Nanobody mutations against a Streptomycetaceae immunity protein 35 domain

The chemical problem at this site was how to cover nonpolar surface surrounded by charge. The target, an immunity protein 35 domain-containing protein from Streptomycetaceae, presented a helix with leucine and alanine among acidic and basic residues, next to a strand with exposed backbone groups. The binder was a 119-residue nanobody, numbered here sequentially along its chain. All structures and binding changes came from computation, and none was measured at the bench.

Target sequence: MLTEEDARRLVLAEIDAVRDRVEYDLEIQQVEALPFGWIFYWGAVRDGRRGQRPPLGGNGPFLVDRENERLIGLPTCAPVARQIADYERRLRREAHARNLAAKQAAQQCGTAPPPSATEST

Starting nanobody: EVQLVESGGGVVQPGGSLRLSCAASGFTISDYNMVWYRQAAGIERELIASINPAGFTNYVDSVKGRFTISRDNSENTMYLQMNSLRAEDTGLYYCAANPAGAVESRLYWGQGTLVTVSS

Computed backbone of the complex, before any changes:
Amino acid sequence: MLTEEDARRLVLAEIDAVRDRVEYDLEIQQVEALPFGWIFYWGAVRDGRRGQRPPLGGNGPFLVDRENERLIGLPTCAPVARQIADYERRLRREAHARNLAAKQAAQQCGTAPPPSATEST
Amino acid sequence: EVQLVESGGGVVQPGGSLRLSCAASGFTISDYNMVWYRQAAGIERELIASINPAGFTNYVDSVKGRFTISRDNSENTMYLQMNSLRAEDTGLYYCAANPAGAVESRLYWGQGTLVTVSS
């Protein structure tokens, strides 16, 4: 399970991988907490000039899942809120699938007669 | 198949040194973010050191100056040189890795190697 500091370090590693391709320094600018983890927004360091509008090309935020330990770069062409909702739906599907697998495994270990056995894989 | 195998753990006295190794197979470590985690008994795992494909390193404050992460791309192996060991460094040490620059990635984990610092 990741901490926020762990997640920050993983995101910094991704950002630093592109550092030599741009003419300015990069930083994490905002962190938004979510039930499952965090969203990290990043871009050019603002201490270069007051009123600087950062050139925004391909710097979508990073979604980090605390428990599944996933790092996902979000595309800039879709609203972040929609992408978060889609990810939450994915998590619910994955949780449901785990519950079914655990129930099926318990039935295989048990000697009690099941009311009906249906297996899919 | 991605695999990470740690080695080099053991029992050492306070002030001693150990070098941990993480041999990788199924991928080229130069294309990955490579990390060391540690877990003390009854405590959550914590990321303590990392090295990215460009060679940038990061450390938590508690190990900075004592531990050095490095890699040997020709041996596809990452290292953690641990100096000036303390009792609080006792724990299970894991290497982990995730693909750099991927749209989605997750951590792959080794099995861990035990480090015990006691007199």
């Amino acid at each position: 399970m990741l901490t926020e500091e762990d997640a920050r370090r993983l995101v910094l590693a991704e950002i630093d991988a592109v550092r030599d391709r741009v003419e300015y320094d990069l930083e994490i600018q905002q962190v938004e907490a979510l039930p499952f983890g965090w969203i990290f927004y990043w871009g050019a360091v603002r201490d270069g000039r007051r009123g600087q509008r950062p050139p925004l090309g391909g710097n979508g935020p990073f979604l980090v899942d605390r428990e599944n330990e996933r790092l996902i770069g979000l595309p800039t062409c879709a609203p972040v809120a929609r992408q978060i909702a889609d990810y939450e739906r994915r998590l619910r599907r994955e949780a449901h699938a785990r519950n079914l697998a655990a129930k099926q495994a318990a039935q295989q270990c048990g000697t009690a007669p099941p009311p009906s056995a249906t297996e899919s894989t | 198949e991605v695999q990470l195998v740690e080695s080099g753990g053991g029992v050492v006295q306070p002030g001693g040194s150990l070098r941990l190794s993480c041999a990788a197979s199924g991928f080229t470590i130069s294309d990955y973010n490579m990390v060391w985690y540690r877990q003390a008994a009854g405590i959550e795992r914590e990321l303590i050191a990392s090295i990215n494909p460009a060679g940038f390193t990061n450390y938590v404050d508690s190990v900075k100056g004592r531990f050095t992460i490095s890699r040997d791309n020709s041996e596809n192996t990452m290292y953690l040189q641990m100096n000036s060991l303390r009792a609080e460094d006792t724990g299970l040490y894991y290497c982990a890795a995730n693909p750099a620059g991927a749209v989605e990635s997750r951590l792959y984990w080794g099995q861990g190697t035990l480090v015990t610092v006691s007199s």

At the start, CDR3 residues V103, S105 and L107 paired backbone to backbone with target G73, L71 and E69, while CDR1, CDR2 and part of the framework met the helix. Each trial mutated the best nanobody so far, called the parent sequence.

In trial 1, F56→S with G101→F was predicted to be strongly unfavorable for binding. F56 had rested against target D16, and the G101 backbone had hydrogen-bonded to target E14. The variant could not be placed reliably. A ring in place of glycine may have crowded the helix, though the ring lost at 56 could also have mattered.

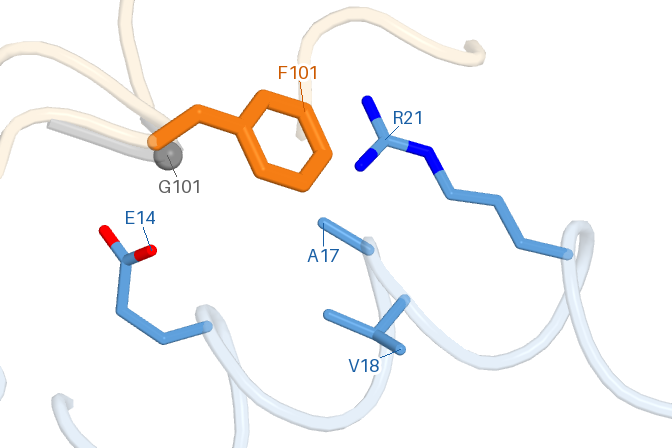
G101→F near target E14, A17, V18 and R21, with the old side chain in gray, the new one in orange and target residues in blue. Only one of the repeated predictions is pictured each time, with dashes for its possible hydrogen bonds; some don't hold up in repeat predictions, and the text doesn't count them.

Trial 2 combined G101→L and S105→G, and the outcome was a much less stable modelled complex, with no dependable binding geometry. Both original residues had bonded through their backbones, to target E14 and L71 respectively. Such bonds still depend on loop shape, which removing one glycine and adding another could have disturbed.

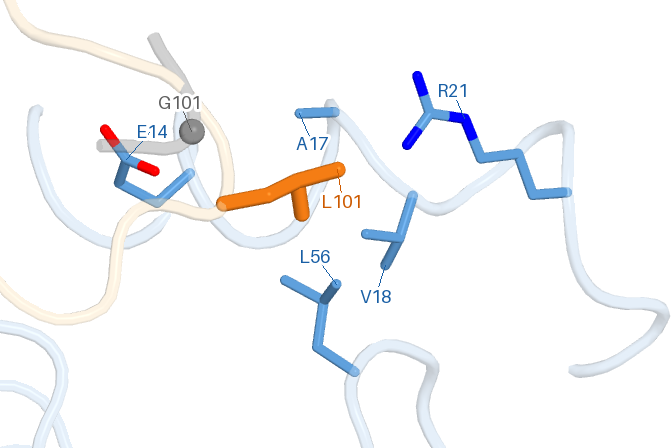
G101→L beside target E14, A17, V18, R21 and L56.

Trial 3 introduced N33→Q and F56→N. Predicted affinity worsened. N33 in CDR1 had hydrogen-bonded to target E14, and glutamine offered the same amide on a longer arm, while N56 gave up the aromatic surface against target D16. The new arrangement was too uncertain to show which contacts survived.

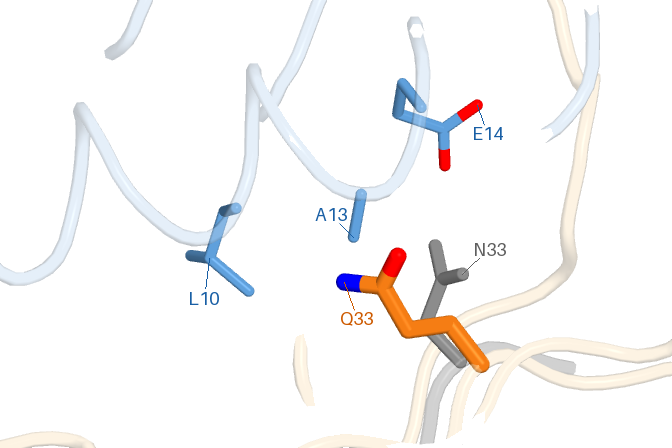
N33→Q with target L10, A13 and E14.

In trial 4, N52→H plus S105→D was computed to be highly unfavorable. The CDR2 residue N52 had hydrogen-bonded to the backbone of target A13, and S105 had paired with target L71. No trustworthy complex emerged, so a poorly fitting histidine or an acid too near target E14 remained only possibilities.

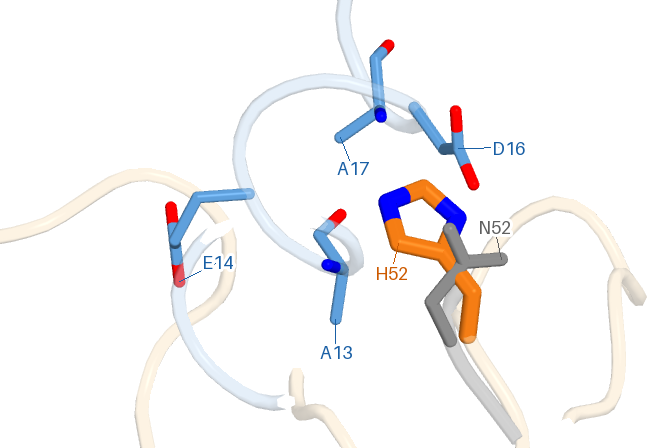
N52→H near target A13, E14, D16 and A17, with the variant laid onto the parent's pose.

The outcome of G101→P and E104→G, in trial 5, was a large predicted destabilization. E104 had formed salt bridges with target R70 and R90 and leaned on target I72, none of which glycine could reproduce. Proline also restricted the backbone that had bonded to target E14. Either could explain why no clear binding mode appeared.

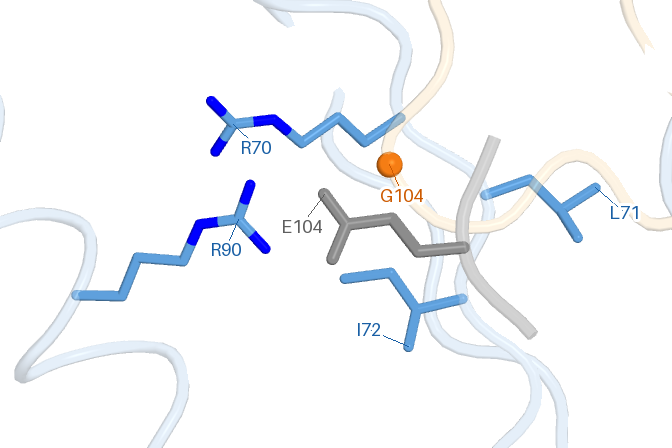
E104→G facing target R70, L71, I72 and R90.

Trial 6 made V103→S and E104→S. Expected affinity fell sharply, and the nanobody's placement became uncertain. Serine could in principle keep the backbone bond from 103 to target G73, but it favors strand geometry less than valine. At 104 it offered no charge to the target arginines.

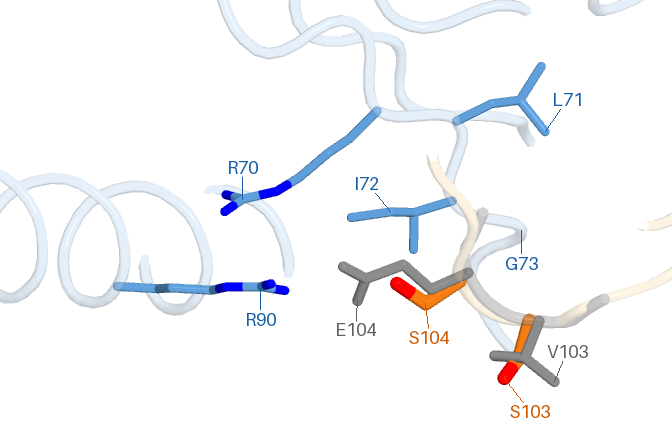
E104→S and V103→S along target R70, L71, I72, G73 and R90.

In trial 7, F56→R with P99→E was favorable for predicted binding. R56 kept the contact with target D16, reached target R19 and formed a salt bridge with target D20. Position 99 only grazed target E14 before and after. The new ion pair plausibly outweighed both the nearby positive charge of R19 and the loss of the binder's N52 bond to target A13, although neither mutation was tested alone. Both entered the parent sequence.

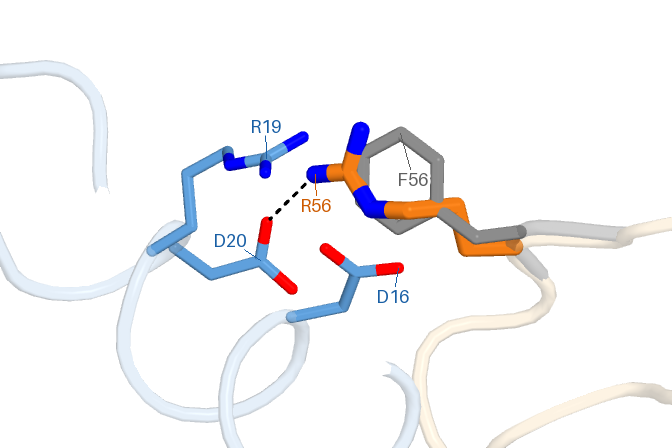
F56→R among target D16, R19 and D20.

Trial 8 paired A100→R with S105→N, which greatly destabilized the modelled complex. A100 had only brushed target E14, and S105 had been bonded to the backbone of target L71. Larger side chains may have been hard to accommodate in this loop, but there was no reliable structure to check.

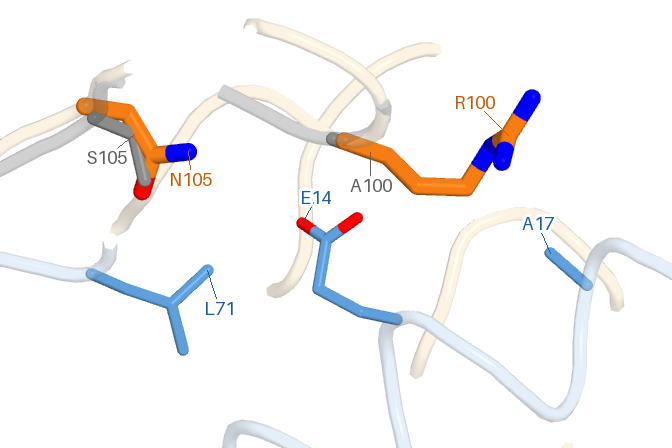
S105→N and A100→R with target E14, A17 and L71.

Trial 9 brought in N58→D and S105→F. Computed affinity worsened greatly. N58 had scarcely met target D16, whereas D58 formed a salt bridge with target R9. F105 kept the backbone bond to target L71 and added packing against that residue and target E14. These apparent gains did not explain the result.

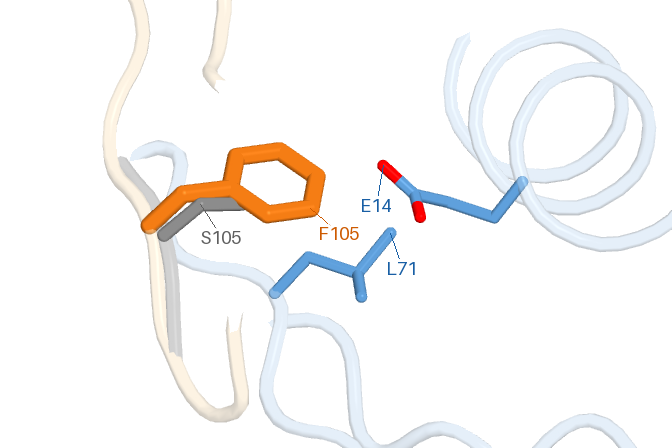
S105→F next to target E14 and L71.

In trial 10, V35→F together with N98→L was predicted to favor binding. Both original residues had made only glancing contacts. F35 in CDR1 now lay against target L10 and A13, and L98 in CDR3 against target L10 and L71, although binder L47 lost its backbone bond to target D6. Together they probably covered the nonpolar patch between helix and strand more fully. Both were carried forward.

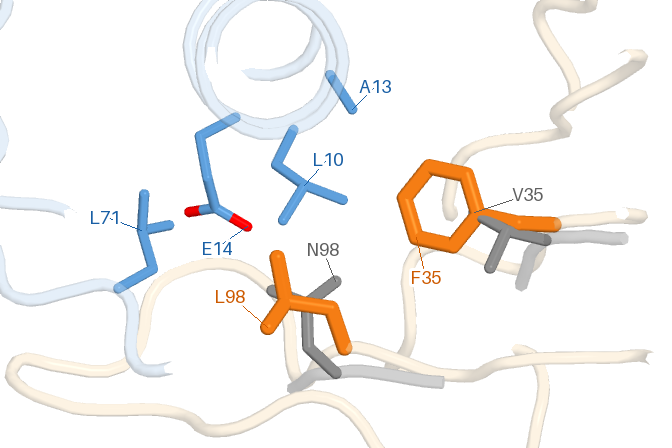
N98→L and V35→F around target L10, A13, E14 and L71.

The outcome of F35→L and E104→Y, in trial 11, was a far less stable predicted complex. L35 still reached target L10, but both it and binder N33 lost their packing against target A13. Y104 contacted target I72 and hydrogen-bonded to target R70 and R90, replacing the salt bridges. Reduced helix coverage and lost charge pairing were both plausible costs.

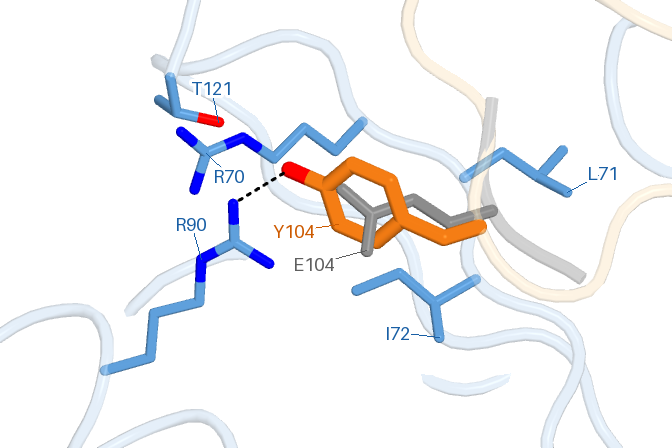
E104→Y with target R70, L71, I72, R90 and T121.

Trial 12 introduced E104→P and S105→N. Predicted affinity dropped steeply, leaving no credible docked arrangement. Proline removed the carboxylate that had paired with target R70 and R90, and it may have distorted the neighboring backbone at 105, where the loop had bonded to target L71.

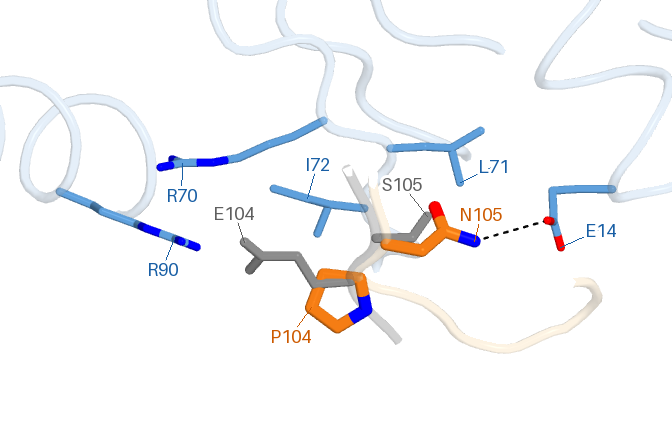
E104→P and S105→N near target E14, R70, L71, I72 and R90.

In trial 13, F35→Y with R56→S was unfavorable for modelled binding. Y35 preserved the ring contacts with target L10 and A13. S56 hardly reached target D16 and D20, the acids that arginine had engaged, and framework W109 lost its packing against target E69. The missing charge was a likely cause, but a penalty for the tyrosine hydroxyl could not be excluded.

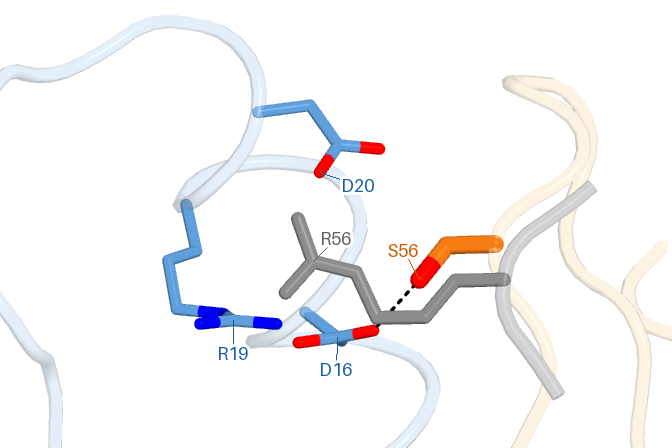
R56→S opposite target D16, R19 and D20.

Trial 14 combined N33→S and S105→G, which destabilized the computed complex. S33 lost the hydrogen bond to target E14 and most of the contact with target A13. G105 retained the backbone bond to target L71, and framework R45 gained a salt bridge with target E69. The shorter reach at 33 or a floppier CDR3 may have outweighed that gain.

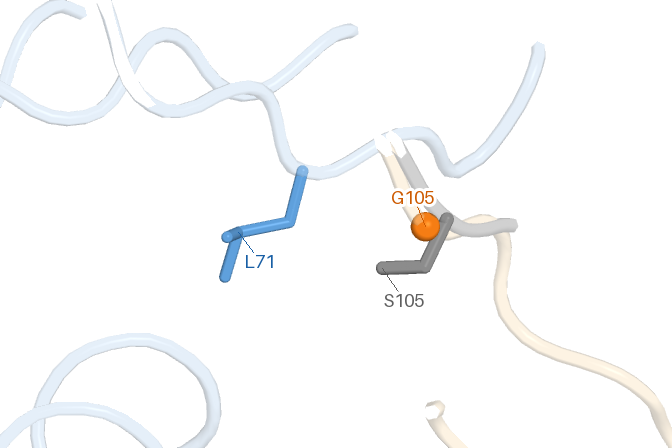
S105→G alongside target L71.

Trial 15 made N33→R and L107→R. Expected affinity declined. R33 formed a salt bridge with target E14 and bonded to the backbone of target A13. R107 kept leucine's contacts and added salt bridges with target D6 and E69, while binder W109 lost its packing against E69. The extra ion pairs may not have repaid the cost of stripping water from charges close to target L10.

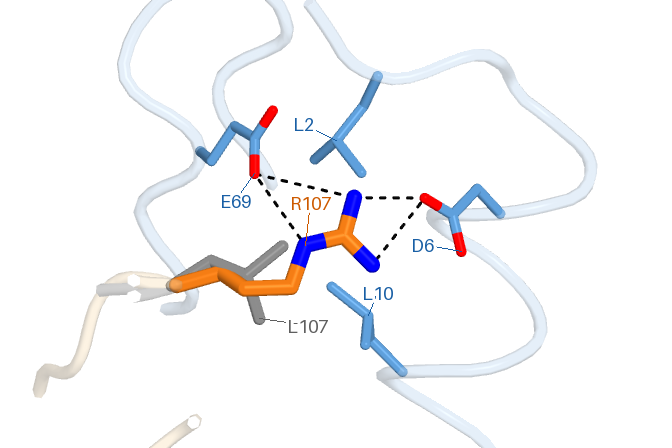
L107→R among target L2, D6, L10 and E69.

In trial 16, N33→V plus A100→R was predicted to be very unfavorable. V33 stayed against target A13 but could not hydrogen-bond to target E14. R100 reached target A17, and binder L98 gained contact with E14. That carboxylate may have been left in greasier surroundings without a polar partner it needed, though the arginine could share the blame.

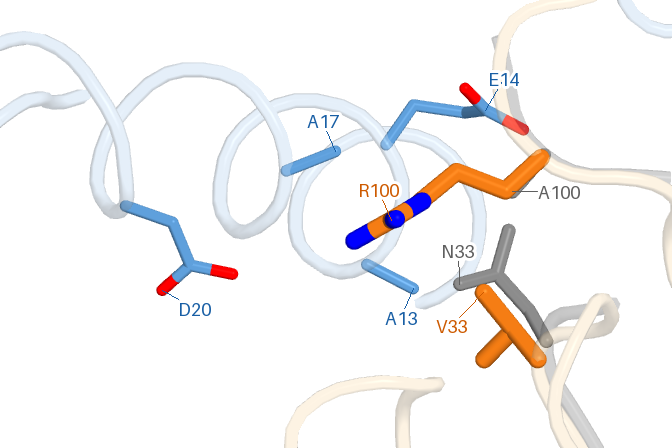
N33→V and A100→R with target A13, E14, A17 and D20.

The outcome of P53→S and A102→V, in trial 17, was a more stable modelled complex. Neither position had held a steady contact, and S53 and V102 only skimmed target A17 and E14, respectively. Nearby, however, binder N52 regained its bond to the backbone of target A13 and packed against that residue, while binder A54 settled onto target A17. Removing proline may have let CDR2 seat better, although the valine's share was unknown. Both joined the parent sequence.

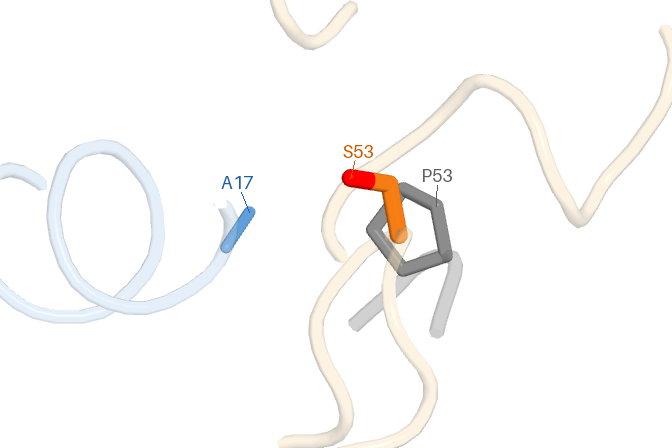
P53→S near target A17.

Trial 18 introduced R56→Y and L107→K. Predicted affinity worsened. Y56 exchanged the salt bridge with target D20 for a hydrogen bond and packing, and lost contact with target D16. K107 kept the same contacts with target L10 and E69 as leucine. Weaker charge pairing at 56, or a charge beside nonpolar surface at 107, could have been responsible.

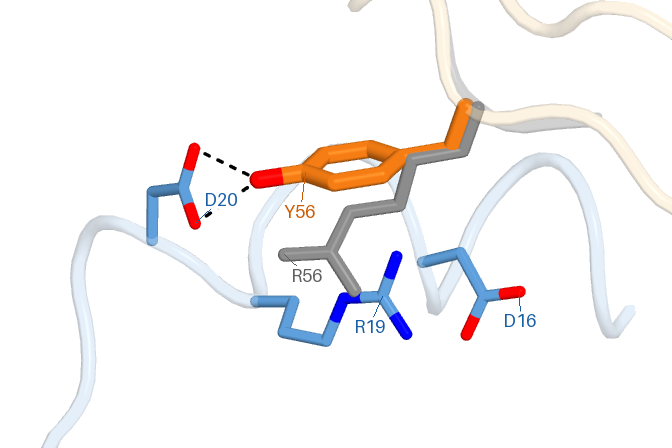
R56→Y beside target D16, R19 and D20.

In trial 19, N33→L with A100→T was computed to be strongly unfavorable. L33 pressed against target A13 and E14 without a hydrogen bond, and T100 stayed marginal. Binder N52 and A54 lost contacts with target A13 and A17, while binder R45 gained a salt bridge to target E69 and L98 met target E14. As with valine at 33, covering that acid with hydrocarbon was a plausible cost.

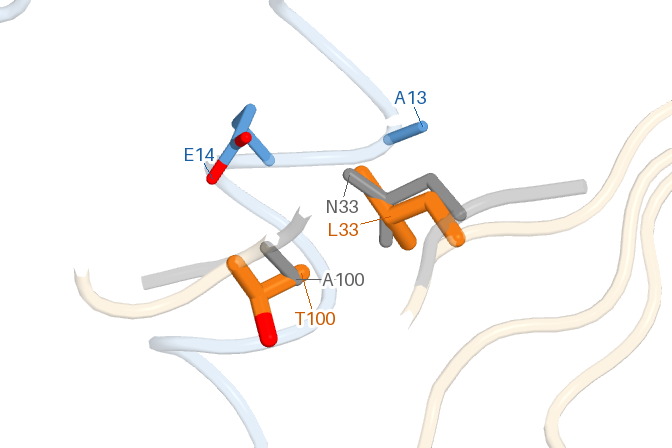
N33→L and A100→T facing target A13 and E14.

The best design overall came from trial 17. It carried V35→F, P53→S, F56→R, N98→L, P99→E and A102→V, had a confidently modelled interface, and was predicted to bind far better than the start.

Final nanobody: EVQLVESGGGVVQPGGSLRLSCAASGFTISDYNMFWYRQAAGIERELIASINSAGRTNYVDSVKGRFTISRDNSENTMYLQMNSLRAEDTGLYYCAALEAGVVESRLYWGQGTLVTVSS

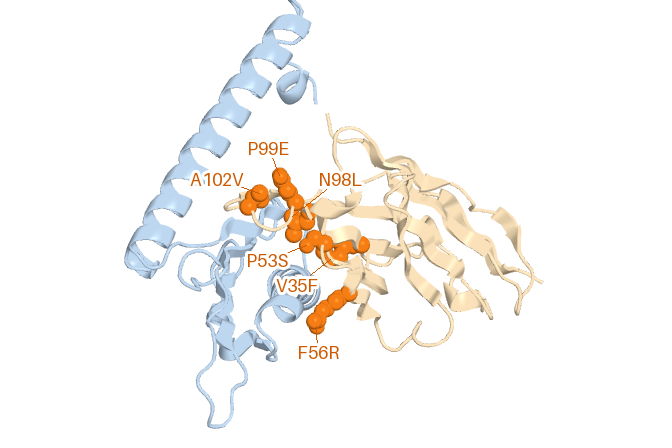
The whole final complex, with the target in pale blue, the binder in pale orange and side chains that differ from the start as orange spheres.

Taken together, the predictions favored a nonpolar center with matched polar groups around it, though paired mutations left each single preference an inference. In the center they favored F35, L98 and L107 over target L10, with F35 extending to target A13 and L98 to target L71. Around it they favored asparagine at 33 for target E14, arginine at 56 for target D16 and D20, and glutamate at 104 for target R70 and R90. The backbones of binder 103, 105 and 107 paired with the target strand, N52 and A54 sat against the helix with serine between them, and framework Y37, L47 and W109 covered target D6, R9 and E69.

The predictions went against variants that enlarged A100 or G101, replaced N33 or S105, removed the charge from E104 or R56, or put a positive charge at 107. They also gave no reason to chase extra contacts, since several variants gained salt bridges and were still expected to bind worse.